A nanobody against a DUF2283 domain-containing protein

The target, a DUF2283 domain-containing protein from Oscillatoriales: MKIFIKFNSEGKIISISKLRFMPEGMEHPYGILEENEDVIEVPLTEELMQIETVELHDTYQIDIETKQLVKKT

The starting binder, a nanobody of 122 residues: EVQLQASGGGLVQAGGSLRLSCAASGSNINVLSMAWYRQSPGKERELVAKSTRGGTTYADSVKGRFTISNDAAKNTVDLQMNSLKPEDTAVYYCNADARVSGWGFEYDQDVWGQGTQVTVSS

The site runs along a target strand, I14 to L19, and takes in the following loop as far as G31, the strand residue K6 and a helical face bearing T53, V54, H57 and D58. The binder's CDR3 and the framework residue W112 lie against the strand, hydrogen bonding to its backbone. Elsewhere in the framework, binder E1 forms a salt bridge with target K6, while binder Y37 and R45 meet target V54 and H57, respectively.

Plausible as they may be, all structures and binding effects here are computed, not measured. Residues are numbered sequentially along each chain, without an antibody numbering scheme. Every substitution is in the binder's CDR3, and each mutant is made from and compared with the parent, the best design up to that point.

Mutant 1. The substitution W103Y replaces a tryptophan that has no steady contact with the target. The mutant is expected to equal the parent in binding. Tyrosine finds no lasting contact either, which probably explains why the exchange of rings matters so little. The parent is kept.

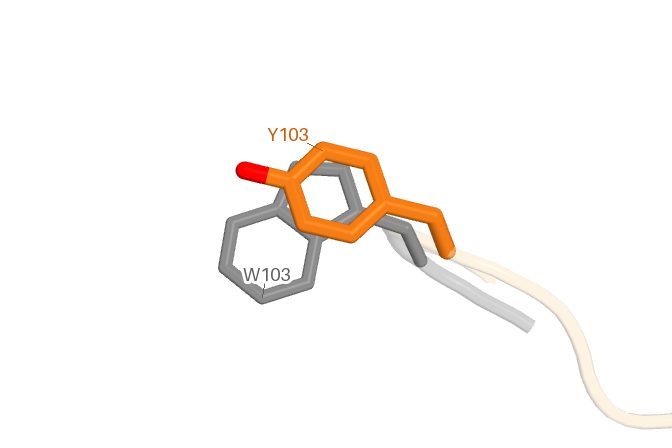
W103Y, with no target residue near enough to draw; in the close-ups the old side chain is gray, the new one orange and the target blue. Only one of the repeated predictions is pictured each time, with dashes for its possible hydrogen bonds; a bond that most other predictions lack is treated as absent in the text.

Mutant 2. Q109I replaces a glutamine that hydrogen bonds to target S17 and rests against target Y30. Predicted binding deteriorates sharply, and the parent stands. The mutant cannot be placed reliably on the target, so its contacts are unknown. Isoleucine is branched close to the backbone and has no amide, which suggests that this spot needs the reach or hydrogen bonding of glutamine.

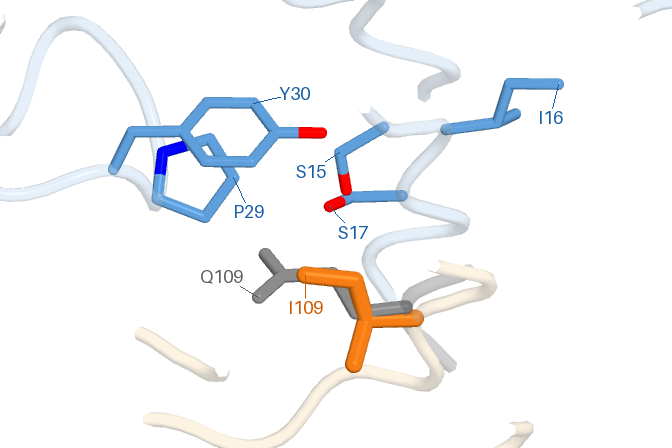
Q109I with target S15, I16, S17, P29 and Y30.

Mutant 3. Two changes are made, D97E and Y107F. Binder D97 only grazes target T53, while Y107 lies against target L19 and P29 and hydrogen bonds to the P29 backbone. The computed outcome is a decline in binding, and neither is kept. E97 makes no steady contact. F107 preserves the packing but, lacking a hydroxyl, gives up the hydrogen bond with nothing in exchange. That may be the cost, although D97E could contribute.

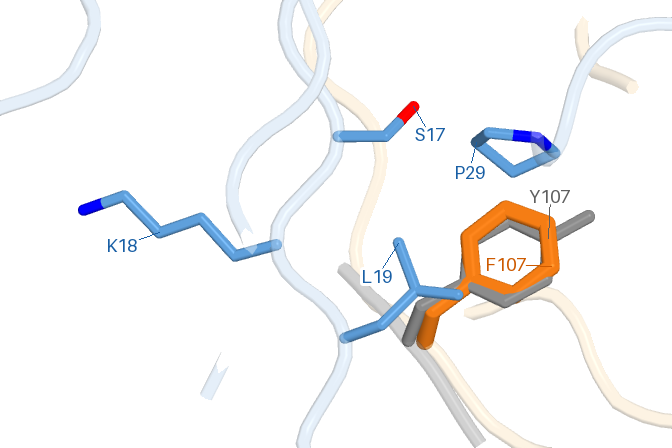
Y107F with target S17, K18, L19 and P29.

Mutant 4. G104Y and D108Y replace a glycine that brushes target F21, M22 and P23 and an aspartate whose backbone hydrogen bonds to that of target K18. This is likely a poorer binder than the parent, which stays. Y104 hardly engages the loop, Y108 keeps the backbone bond, and binder R45 gains contact with target D58. Neither ring finds real packing, but the contacts do not explain the decline.

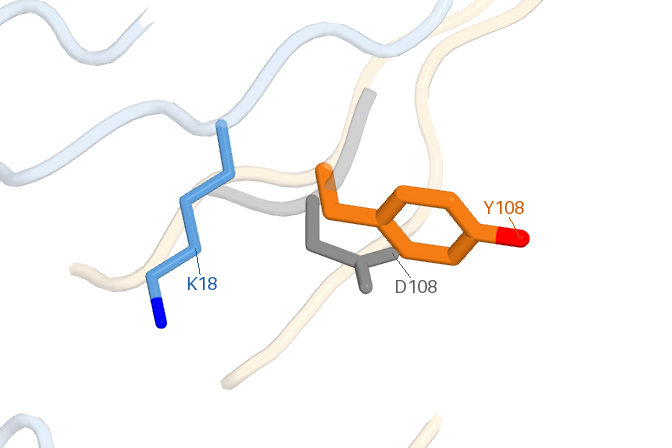
D108Y beside target K18.

Mutant 5. F105T, D108N and V111L are made together. In the parent, F105 rests on target P23, D108 pairs with the target K18 backbone, and V111 skims target I14 and S15. The mutant is expected to fall far short of the parent in binding and is dropped. No dependable model of the complex emerges. Threonine offers the proline much less nonpolar surface than phenylalanine does, but any of the three substitutions could be responsible.

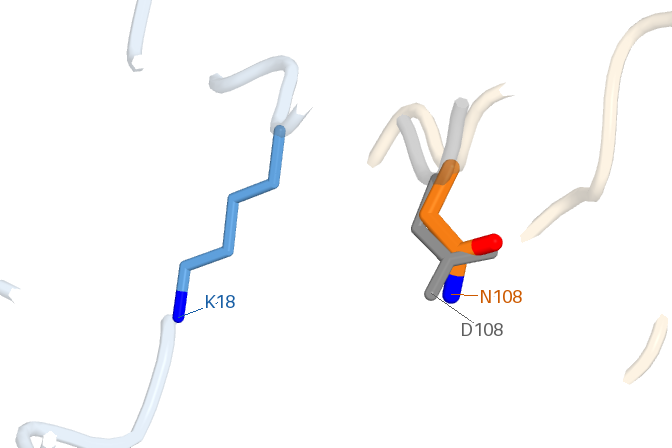
D108N beside target K18.

Mutant 6. F105W and Y107R alter the ring on target P23 and the ring on target L19 and P29. Relative to the parent, modelled binding weakens, and the pair is set aside. The mutant's position on the target is uncertain. A charged arginine seems a poor partner for leucine and proline, though its effect cannot be separated from that of the larger ring at 105.

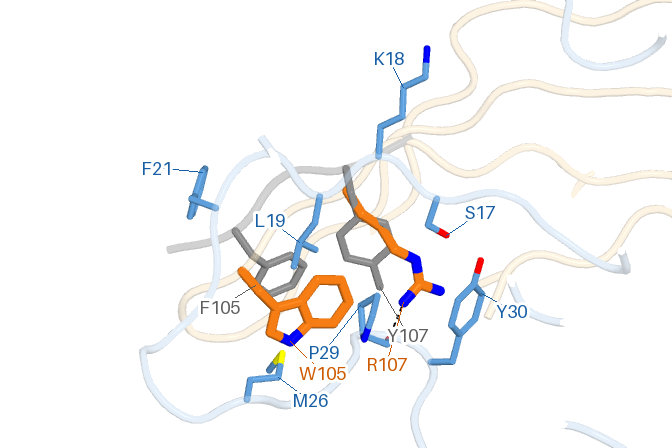
Y107R and F105W with target L19, F21, M26, P29 and Y30 among the surrounding residues.

Mutant 7. A single change, G104D, is made to the glycine at the edge of target F21, M22 and P23. The predicted outcome is essentially no change in binding, so the parent remains. D104 now rests on target P23, and binder F105 loses that contact. Binder E106 gains packing and a backbone hydrogen bond with target R20, but binder R99 also comes near that like-charged arginine. Gains and losses appear to cancel.

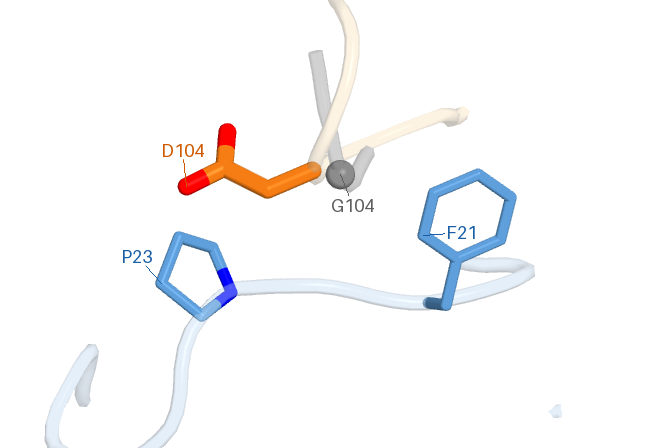
G104D with target F21 and P23.

Mutant 8. D97Q, D108N and D110G remove three carboxylates. D97 lightly touches target T53, and D108 pairs with the target K18 backbone. D110 bonds through its backbone to target S15 and I16, and both packs against and hydrogen bonds to T53. The mutant is likely a far poorer binder than the parent and is discarded. It has no reliable placement. Glycine may loosen the segment that pairs with the target strand, but no substitution is tested alone here.

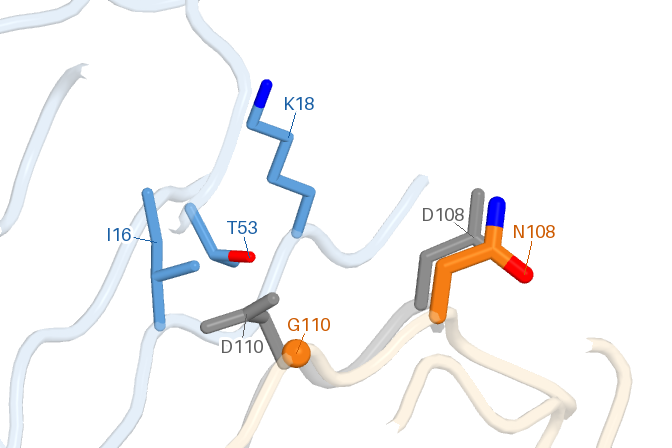
D110G and D108N with target I16, K18 and T53.

Mutant 9. F105M and Y107W replace the phenylalanine on target P23 and the tyrosine that lies on target L19 and P29 and bonds to the P29 backbone. The mutant is expected to surpass the parent in binding by a wide margin, and it becomes the new parent. M105 packs against target L19, F21 and P23. W107 lacks the hydrogen bond but covers target M26 as well as L19 and P29. Binder W103, previously unengaged, settles on target P23, G25 and M26. A flexible thioether beside a broad indole seems to fit this nonpolar patch more completely, and the credit belongs to the pair.

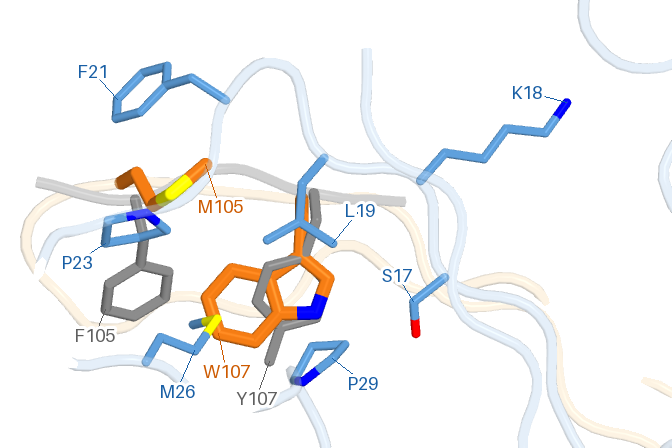
Y107W and F105M with target L19, F21, P23, M26 and P29 among the surrounding residues.

Mutant 10. W103Y is tried again, now that the tryptophan lies on target P23, G25 and M26. Predicted binding is about unchanged, and the parent is retained. Y103 covers the same residues, and binder Q109 gains a hydrogen bond to the target P29 backbone. Either flat ring apparently serves on this stretch of loop.

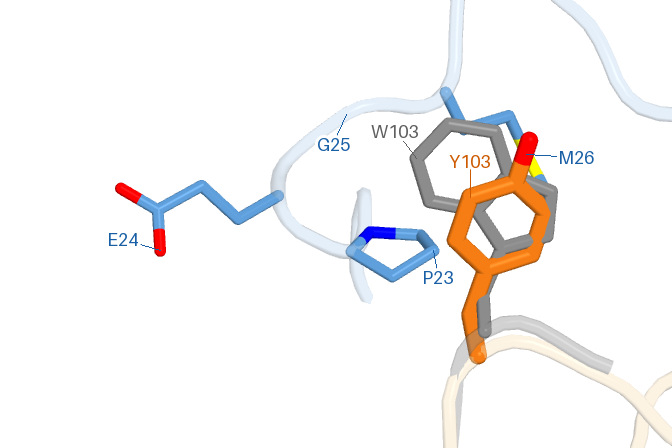
W103Y with target P23, E24, G25 and M26.

Mutant 11. The changes are M105Y, W107Y and D108E. In the parent, M105 and W107 together cover target L19, F21, P23, M26 and P29, and D108 pairs with the target K18 backbone. The computed outcome is a steep decline in binding, so the parent stays. Y105 reaches only P23. Y107 recovers the bond to P29 but misses M26, and binder W103 loses P23 and G25. E108 keeps the backbone bond. Reduced coverage of the nonpolar patch is the likeliest cause.

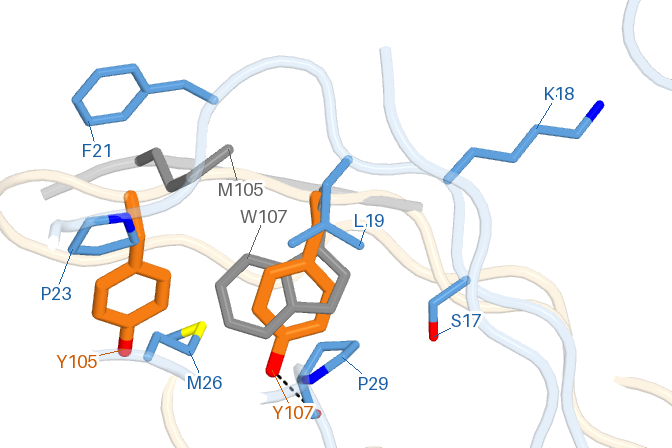
W107Y and M105Y with target L19, F21, P23, M26 and P29 among the surrounding residues.

Mutant 12. M105Y and D110V replace the methionine on target L19, F21 and P23 and the aspartate that lies against target T53 and bonds through its backbone to target S15 and I16. The result is likely a weaker binder than the parent and is not carried forward. V110 reproduces the aspartate's contacts, whereas Y105 keeps F21 and P23 but loses L19. This hints that a rigid ring cannot follow methionine to the leucine, though valine may share the blame.

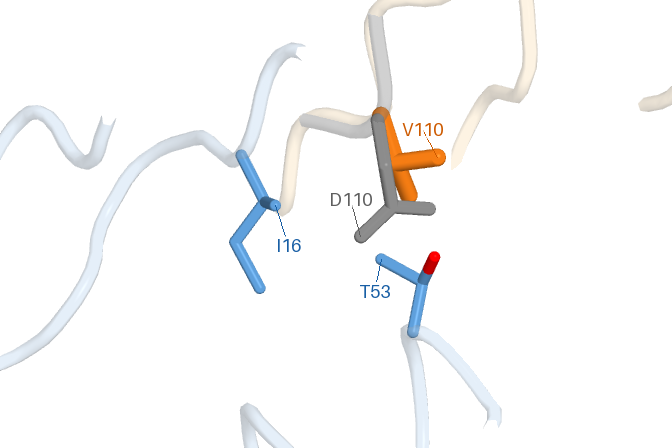
D110V with target I16 and T53.

Mutant 13. W107M, Q109L and D110M alter the residues on target L19, M26 and P29, on S17 and Y30, and on S15, I16 and T53, respectively. The mutant is expected to bind far less well than the parent, which is kept. The binder shifts on the target. M107 misses M26, L109 loses both the S17 bond and Y30, and M110 adds packing on I16. Binder E106 gains contacts with target R20 and F21, but binder E1, Y37 and R45 each lose an interaction. As in mutant 2, a hydrocarbon seems a poor stand-in for Q109, although here it is one change of three.

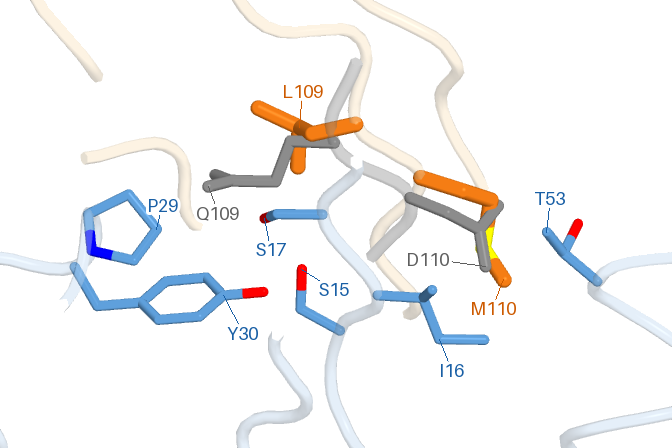
D110M and Q109L with target S15, I16, S17, P29, Y30 and T53.

Mutant 14. V111I adds one carbon to a valine that only skims target I14 and S15. Modelled binding deteriorates greatly, and valine is retained. I111 just brushes S15, while binder M105 loses target L19 and binder Q109 loses target Y30. The extra bulk may disturb how CDR3 sits, so that even a lightly touching residue affects contacts some distance away.

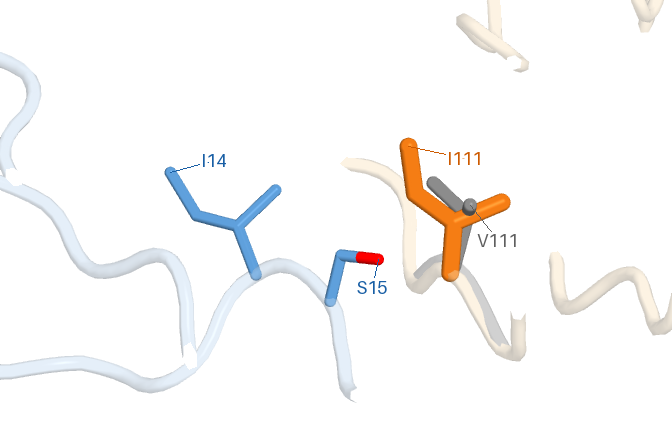
V111I with target I14 and S15.

Mutant 15. One change is made, D110S, to the aspartate that rests on target T53 and bonds through its backbone to target S15 and I16. The predicted outcome is an improvement in binding, and the mutant becomes the parent. Serine keeps the backbone bonds and no longer packs against T53, while binder W112 gains packing on target I16 and T53. A small, neutral side chain probably makes room for the tryptophan and avoids partly burying a charge.

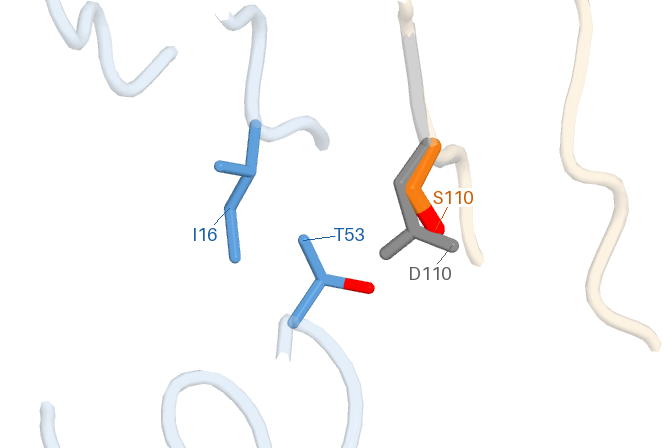
D110S with target I16 and T53.

Mutant 16. D97G, D108L and V111F replace residues that, in turn, graze target T53, pair with the target K18 backbone and skim target I14 and S15. This is likely a much poorer binder than the parent and is dropped. G97 has no steady contact and L108 keeps the backbone bond. F111 packs against target K6, I14 and S15, and binder S110 meets T53, but binder R45 loses target D58. The added contacts evidently do not compensate. Bulk at 111 is a suspect, as in mutant 14, but is not isolated here.

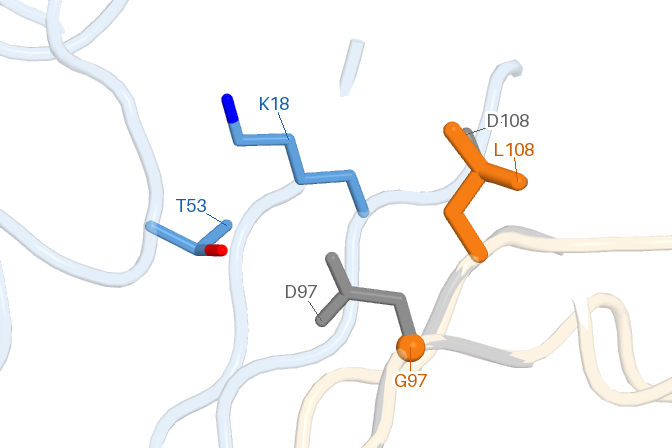
D108L and D97G with target K18 and T53.

Mutant 17. W103V replaces the indole lying across target P23, G25 and M26. The mutant is expected to fall short of the parent in binding, so the parent stands. Valine reaches only P23. Since tyrosine covers the whole stretch at no predicted cost in mutant 10, the loss probably reflects a side chain too small to span the loop.

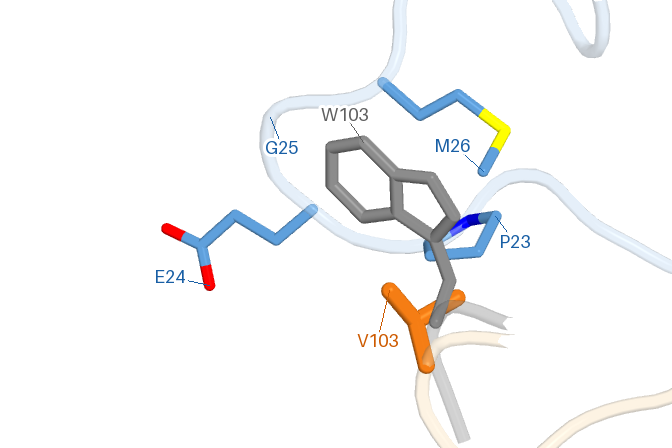
W103V with target P23, E24, G25 and M26.

Mutant 18. W103Y, E106D and D108H are combined. W103 lies on target P23, G25 and M26, E106 has no steady contact, and D108 pairs with the target K18 backbone. Predicted binding improves, and all three are carried forward. Y103 keeps the loop contacts and D106 remains unengaged. H108 retains the backbone bond and adds packing on target T53, while binder Q109 gains a bond to the target P29 backbone. W103Y alone is neutral in earlier parents, which makes the histidine's new contact a plausible contributor, but the gain belongs to the combination.

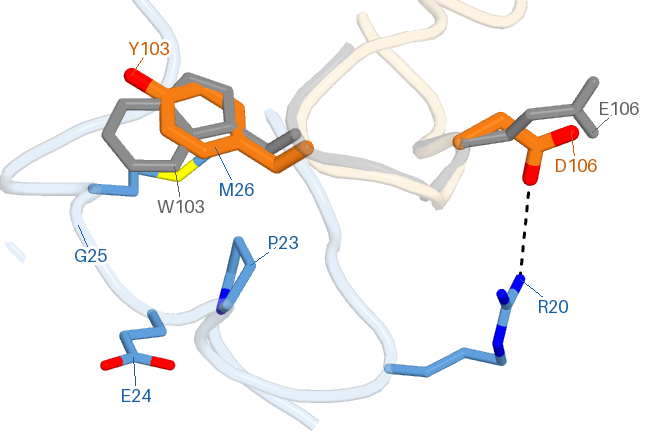
W103Y and E106D with target R20, P23, E24, G25 and M26.

Mutant 18 is the best design overall. It carries W103Y, F105M, E106D, Y107W, D108H and D110S, has a confidently modelled interface, and is predicted to bind far better than the starting nanobody.

Its sequence: EVQLQASGGGLVQAGGSLRLSCAASGSNINVLSMAWYRQSPGKERELVAKSTRGGTTYADSVKGRFTISNDAAKNTVDLQMNSLKPEDTAVYYCNADARVSGYGMDWHQSVWGQGTQVTVSS

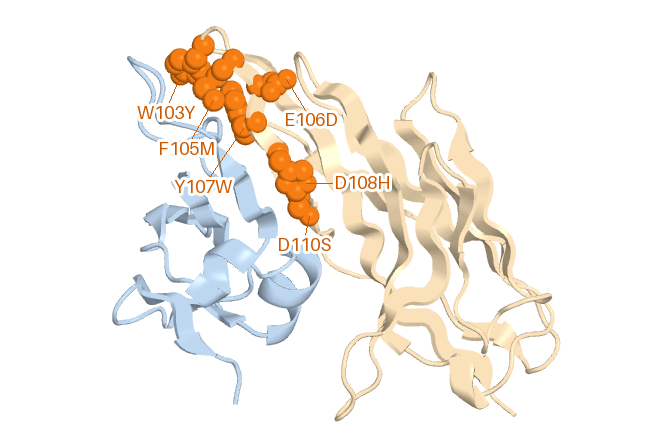
The final complex, with the target pale blue, the binder pale orange and the side chains that differ from the start as orange spheres.

The predictions favor a binder that pairs its backbone with the target strand at I14, I16 and K18, using positions 112, 110 and 108, and covers the nonpolar patch of target L19, F21, P23, M26 and P29. For that patch they favor methionine at 105 together with tryptophan at 107, supported by tryptophan or tyrosine at 103. Along the strand they favor glutamine at 109 for target S17 and Y30, valine at 111, and a small, neutral serine at 110, with W112 packed against target I16, T53, V54 and H57. Histidine at 108 reaches T53, though its benefit is seen only in combination. The unchanged framework completes the interface, with binder E1 and R45 forming salt bridges to target K6 and D58, and Y37 resting on target V54.

The predictions disfavor hydrocarbon side chains in place of Q109, extra bulk at 111 and a small side chain at 103 once that position meets the loop. Combinations that put tyrosine at 105, shrink the side chain at 107 or place arginine there also fare poorly. Added nonpolar bulk appears to help where it covers the target's loop patch and leaves the fit along the strand undisturbed.